Engineer: Which surface of the target does this antibody Fv cover? The target is a PPOX class F420-dependent oxidoreductase.

Target sequence: MAVKLTDEQAKLLRDAKSFIHLATINKDGSPQVSPVWVDFDGTNVVINSEQKRRKVRNMKRDPRVSFSVQDPANPYHYVEIRGRVIEITPNGGFEGIDRLAKKYMGVDKYPGNQPGDVRVIIKIEPEHITGMG

Starting design: VH: QVQLQQPGAELVKPGASVKLSCKASGYNFTYNMMHWVKQRPGRGLEWIGRIIPKDGDTAYNEKFKSKATLQVDKPSSTAYMQLSSLTSEDSAVYYCARIGIPEEDTSTYWGQGTTLTVSS VL: QAVVTQESALTTSPGETVTLTCRSSTGAVTEANYANWVQEKPDHLFTGLIGGTSIRNPGVPARFSGSLIGDKAALTITGGQTEDEAIYFCALWYSNHYVFGGGTKLTVL

The predicted pose of the binder on its target:
Amino acid sequence: MAVKLTDEQAKLLRDAKSFIHLATINKDGSPQVSPVWVDFDGTNVVINSEQKRRKVRNMKRDPRVSFSVQDPANPYHYVEIRGRVIEITPNGGFEGIDRLAKKYMGVDKYPGNQPGDVRVIIKIEPEHITGMG
Amino acid sequence: QVQLQQPGAELVKPGASVKLSCKASGYNFTYNMMHWVKQRPGRGLEWIGRIIPKDGDTAYNEKFKSKATLQVDKPSSTAYMQLSSLTSEDSAVYYCARIGIPEEDTSTYWGQGTTLTVSS
Amino acid sequence: QAVVTQESALTTSPGETVTLTCRSSTGAVTEANYANWVQEKPDHLFTGLIGGTSIRNPGVPARFSGSLIGDKAALTITGGQTEDEAIYFCALWYSNHYVFGGGTKLTVL
């Protein structure tokens, strides 16, 4: 069941240099957690990864995800989202990581792509939102 | 195995220019960033700037903008830093460092440094 | 014009746990500062220890760990050894550049 973020929550994902700590489900059911750059498209949480990463393989197998995001300006303010992956696409993937690199690193082109990399855009539909602060 | 090879020493005269080299191996030079760092005794470490070999994009510490010029030669996987109008204040050890890239490999590797002596 | 501040010197003993800190003049250190820790030993031997706040370089002993503690980045050495006597620098990323701290001289007695 999709839920809507408040304008403040959306700004935390879209505008702040915040990191989500994304939980995905491994093949054996155990959790994997990693820090990830984040964006927001007005409806869904948007992340970018390289297609071979474990988190991407996990999300392709099981779309259930959860994450927290702490406000960089106020460490006692955070949002928790449980959600579901609704799209994984290579279309626009390299442009997507370039936009994130501009936000987080101040560079126009992300410098870390390796030969043969395929960047994917991953959209996460929020299903439950809670938080503190 | 990542290696950053730098000449051990350079001796130059005041007023001259010097081009310090850093030859990289063991990782993809083009798809990373190279940083340069100055060390003088008792003065800690100063970040000079960085270059992205893929497109030659540079950023410099304002203190070094008129002193240092960063370049790369992609076919040889070699980074260069040219220092101009040398004075005794430029005598230092200069390092190249591959400092890791977020959303990729975070590992950091340092060259062994080039000791630059600006002699009268 | 950010300033990165570290303890100038710390003393520990073999087997003890010690924590080195890295403070930013601009406010709390966050994950967006990509804290890096490097070790300098005699003859200018620099070894990268931690990048991205908490991720060990390959081959770095597990006794080294990085974290954010309160408003600072931290390097913790759990069960320090005599060979850990060195100078430790942190570096913090500020949008498009790094700033180094002044370094902490760790003495292991």

Analyst: Mostly loops, plus a helix end and some strand residues. The heavy chain covers the target's Tyr110 to Pro115 loop and Trp37, while the light chain lies over its Lys17, Phe19 and His21. Binder residues are labelled heavy or light, and numbering is sequential along each chain. All structures and outcomes here are computed, not measured.

Engineer: Does light Y34F make the predicted binding weaker?

Analyst: No, stronger, and the change is kept. In CDR-L1, light Tyr34 touches the target's Phe19 and hydrogen-bonds to Trp37. Phenylalanine gives up that bond but packs against both, plus Tyr104 and Met105. This greasy patch seems to prefer a ring without a hydroxyl.

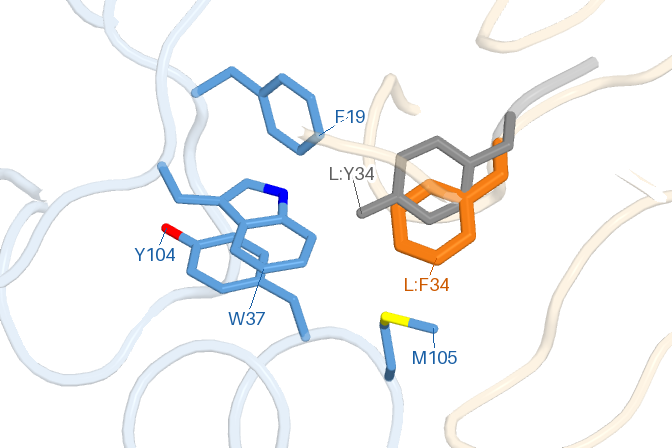
Light Y34F, with the old side chain gray, the new one orange, and target Phe19, Trp37, Tyr104 and Met105 blue. Only one of the repeated predictions is pictured each time, with dashes for its possible hydrogen bonds; the text goes by what most predictions agree on, which may be fewer bonds.

Engineer: Is light E31D predicted to be enhancing, neutral or detrimental?

Analyst: Detrimental, so it is dropped. Both acids at this CDR-L1 position touch the target's Phe19 and hydrogen-bond to His21, so the direct contacts don't explain it. Elsewhere, light Ser95 loses its backbone bond to target Gly106.

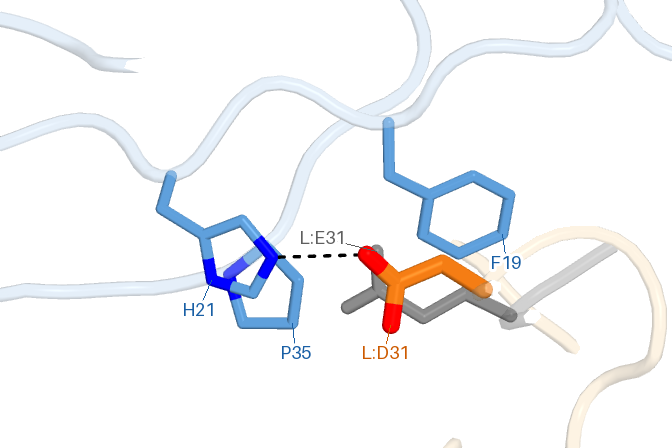
Light E31D beside target Phe19, His21 and Pro35.

Engineer: What is the net effect of light E31G + S95Q?

Analyst: A large predicted loss. Glycine loses the bond to the target's His21 and only grazes Phe19. In CDR-L3, light Gln95 keeps serine's bonds to target Lys17 and Gly106. That points toward the missing glutamate, though neither change is isolated.

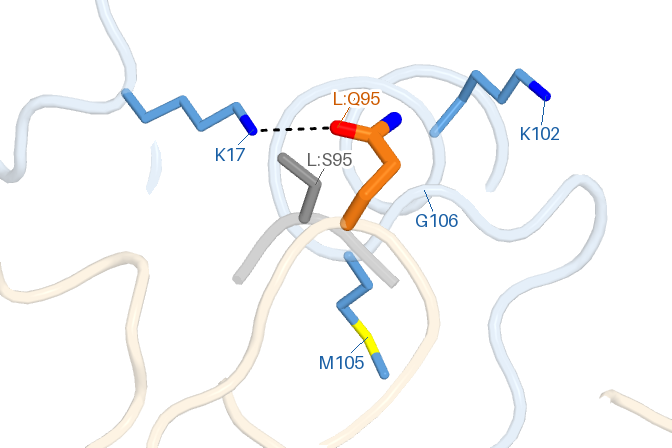
Light S95Q with target Lys17, Met105 and Gly106.

Engineer: Could light S95D cost the binder some grip?

Analyst: No, the modelled grip stays about the same, and serine remains. The hydrogen bond to the target's Lys17 becomes a salt bridge, and the backbone bond to Gly106 persists. The cost of stripping water from the charges may offset their attraction.

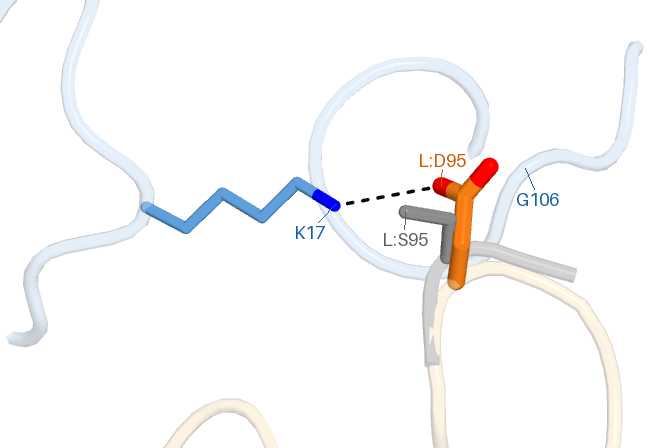
Light S95D with target Lys17 and Gly106.

Engineer: Would heavy I52L + light S95W + light N96L be a gain or a loss?

Analyst: A large loss in predicted binding. In CDR-H2, heavy Leu52 touches the target's Pro111 as isoleucine does. Light Trp95 rests against target Lys17, Met105 and Gly106 but forms neither of serine's hydrogen bonds, and light position 96 stays marginal. Added bulk may be a poor trade for those bonds, but the mutant doesn't separate the causes.

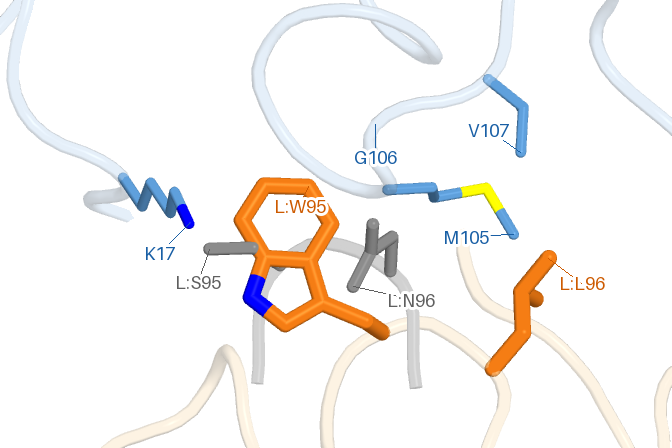
Light S95W + N96L with target Lys17, Met105, Gly106 and Val107.

Engineer: Should heavy K54Q + heavy E104D + light W93Y bind better or worse than the best design so far?

Analyst: Better, by prediction, and all three carry forward. In CDR-L3, light Tyr93 keeps tryptophan's contact with the target's Met105 and adds a hydrogen bond to its backbone. In CDR-H2, heavy Gln54 brushes target Tyr110 and Pro111, where lysine has no steady contact. In CDR-H3, heavy Asp104 loses glutamate's salt bridge to target Arg53 in this model, but also its closeness to the like-charged Asp117. The new bond or reduced repulsion could help, though no change earns the credit alone.

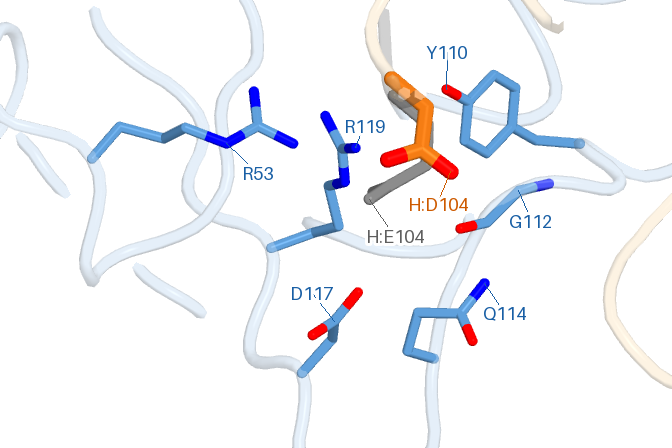
Heavy E104D with target Arg53, Tyr110, Asp117 and Arg119.

Engineer: Does heavy I52L + light S95A weaken the modelled binding?

Analyst: Yes, it is weaker. Heavy Ile52 now touches the target's Val107 and Pro111, whereas leucine reaches only Pro111. Light Ala95 keeps the backbone bond to target Gly106, but heavy Asn32 loses its own to Pro111. Isoleucine's branching may fit this loop better, although leucine never appears alone.

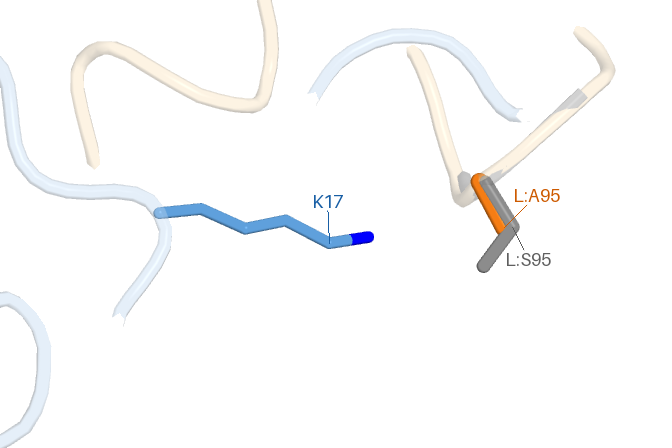
Light S95A beside target Lys17.

Engineer: How would you classify heavy Q54Y + light T30F + light E31T?

Analyst: Strongly detrimental in the prediction. The mutant has no reliable modelled placement, so its contacts can't be read. It alters light Thr30, which leans on the target's Pro72, and removes the glutamate that bonds to His21, but the cause remains open.

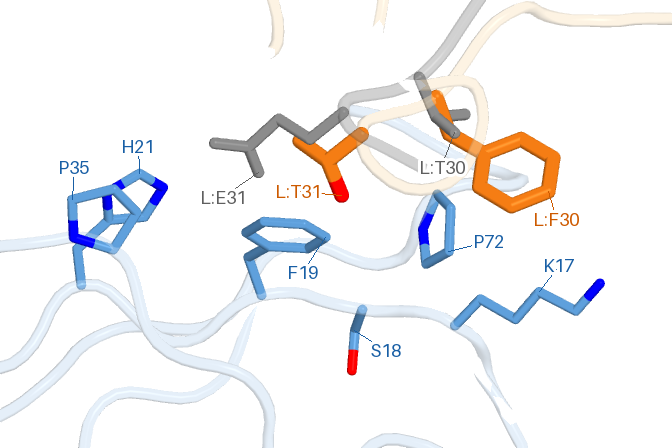
Light T30F + E31T with target Phe19, His21 and Pro72.

Engineer: What is the net effect of heavy E103S + light S95P?

Analyst: A large net loss is predicted. Heavy Glu103 reaches from CDR-H3 to the backbone of the target's Trp37, and its own backbone bonds to Arg53 and Tyr110. Serine still touches Trp37 and Tyr110 but makes none of those bonds. Light Pro95, which has no backbone NH, loses the bond to target Gly106. Either loss could matter.

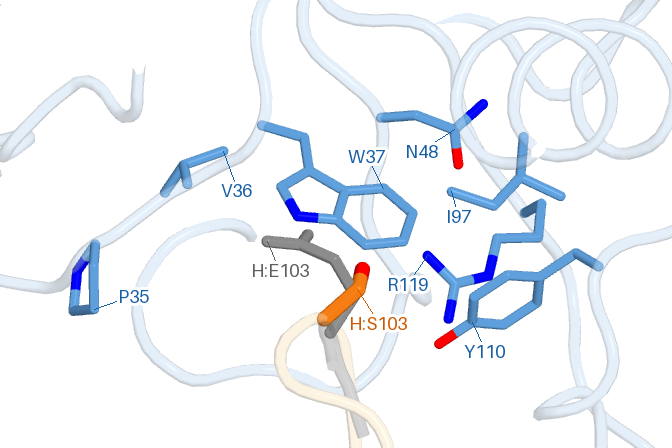
Heavy E103S with target Val36, Trp37, Tyr110 and Arg119.

Engineer: Could light T30S + E31I + A32R loosen the grip?

Analyst: Yes, the computed grip loosens greatly. Light Ser30 only skims the target's Pro72. Light Ile31 meets target Phe19 and Pro35 but cannot hydrogen-bond to His21. Light Arg32 adds contact with Pro72, yet puts a positive charge against target Lys17, where alanine sits uncharged. Any of these could contribute.

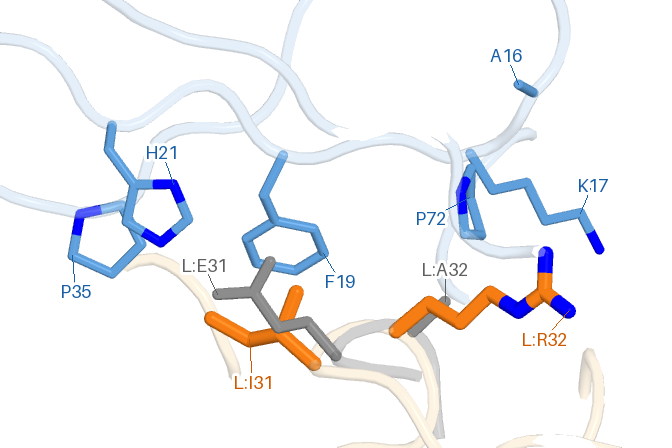
Light E31I + A32R with target Lys17, Phe19, His21, Pro35 and Pro72.

Engineer: Is light E31F a gain or a loss?

Analyst: A predicted loss. The ring lies against the target's Phe19 and His21, but the hydrogen bond is gone. Since aspartate keeps that bond and also fares worse, the site probably wants both glutamate's polar tip and its reach.

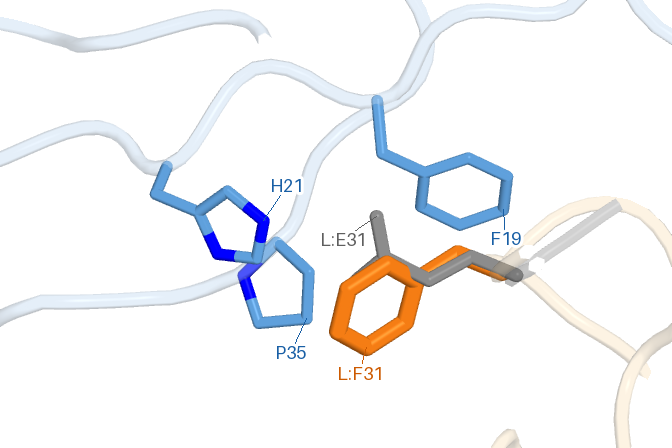
Light E31F with target Phe19, His21 and Pro35.

Engineer: I'm weighing an order for heavy I101Q. Is it expected to bind better or worse than the best design so far?

Analyst: Much worse; predicted binding drops sharply. In CDR-H3, heavy Ile101 nestles against the target's Met105, Tyr110, Pro111 and Gly112. Glutamine retains only Pro111, and heavy Asn32 loses its backbone bond there. A polar amide appears ill suited to this largely nonpolar surface.

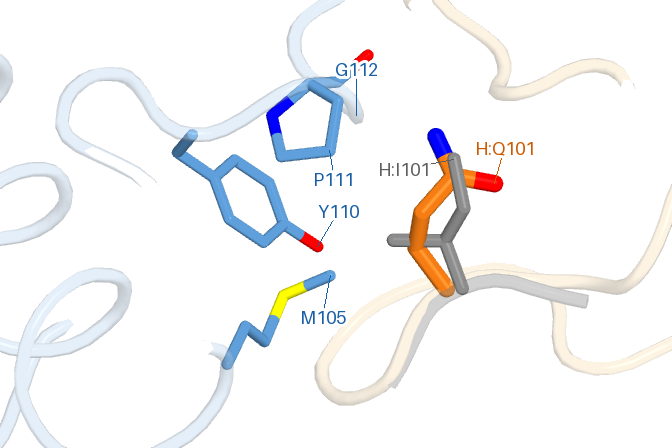
Heavy I101Q with target Met105, Tyr110, Pro111 and Gly112.

Engineer: Does heavy D55T + S107A make this a weaker binder?

Analyst: No, it is predicted to be stronger, and both changes are kept. In CDR-H2, heavy Asp55 hardly reaches the target's Lys109, while threonine packs against it, perhaps using lysine's hydrocarbon stem. Heavy position 107, in CDR-H3, has no steady target contact either way, so any effect there is presumably indirect. Their shares can't be separated.

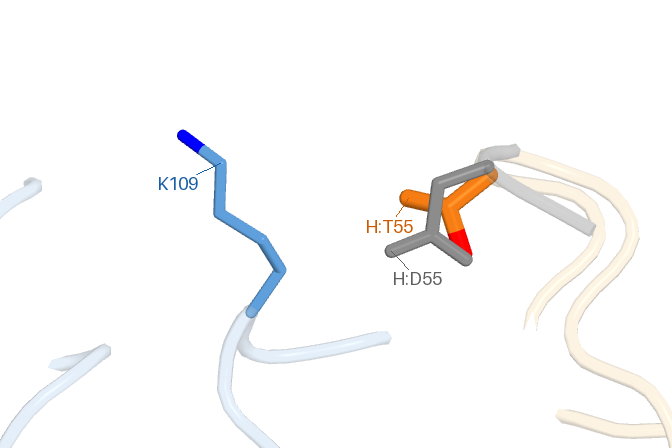
Heavy D55T beside target Lys109.

Engineer: Is heavy T30D + N32F + I101N enhancing, neutral or detrimental?

Analyst: Severely detrimental, as modelled. In CDR-H1, heavy Asp30 loses threonine's faint contact with the target's Pro111, and heavy Phe32 loses the backbone bond to it. Heavy Asn101 only brushes the surface that isoleucine fills. That echoes the glutamine result, though the other changes may add to the loss.

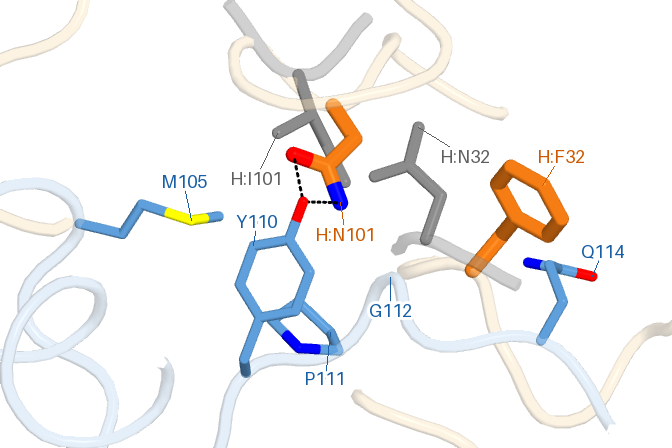
Heavy N32F + I101N with target Met105, Tyr110, Pro111 and Gln114.

Engineer: Which design comes out best overall?

Analyst: The one with heavy K54Q + D55T + E104D + S107A and light Y34F + W93Y. It is predicted to bind far better than the start, with a confidently modelled interface. In this model, heavy Asp104 does form salt bridges, to the target's Arg53 and Arg119, so its looser contacts in the earlier model deserve caution.

Final design: VH: QVQLQQPGAELVKPGASVKLSCKASGYNFTYNMMHWVKQRPGRGLEWIGRIIPQTGDTAYNEKFKSKATLQVDKPSSTAYMQLSSLTSEDSAVYYCARIGIPEDDTATYWGQGTTLTVSS VL: QAVVTQESALTTSPGETVTLTCRSSTGAVTEANFANWVQEKPDHLFTGLIGGTSIRNPGVPARFSGSLIGDKAALTITGGQTEDEAIYFCALYYSNHYVFGGGTKLTVL

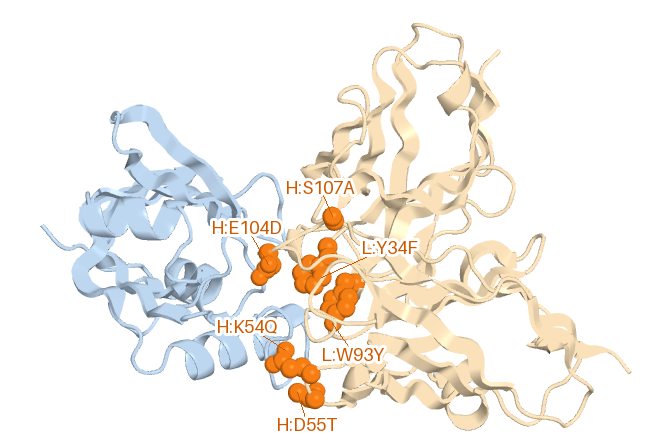
The final complex, with the target pale blue, the binder pale orange, and side chains that differ from the start as orange spheres.

Engineer: So what does this target want from a binder?

Analyst: The predictions favor nonpolar side chains around the target's Met105: phenylalanine at light 34, which also reaches Phe19 and Tyr104, and isoleucine at heavy 101, which also covers Tyr110 and Pro111. They favor glutamate at light 31, bonded to target His21.

With less certainty, because the evidence comes from combined changes, they favor heavy Glu103 against the backbone of target Trp37, light Tyr93 against that of Met105, heavy Ile52 on Val107, heavy Thr55 on Lys109, and heavy Asp104 near the arginines. Serine and aspartate do about equally well at light 95.

They argue against polar amides at heavy 101 and against shortening light Glu31 or making it hydrophobic. Designs that lose the backbone bonds from light Ser95 to target Gly106, or from heavy Asn32 to target Pro111, also fare worse. An added salt bridge or a larger side chain does not by itself promise better predicted binding.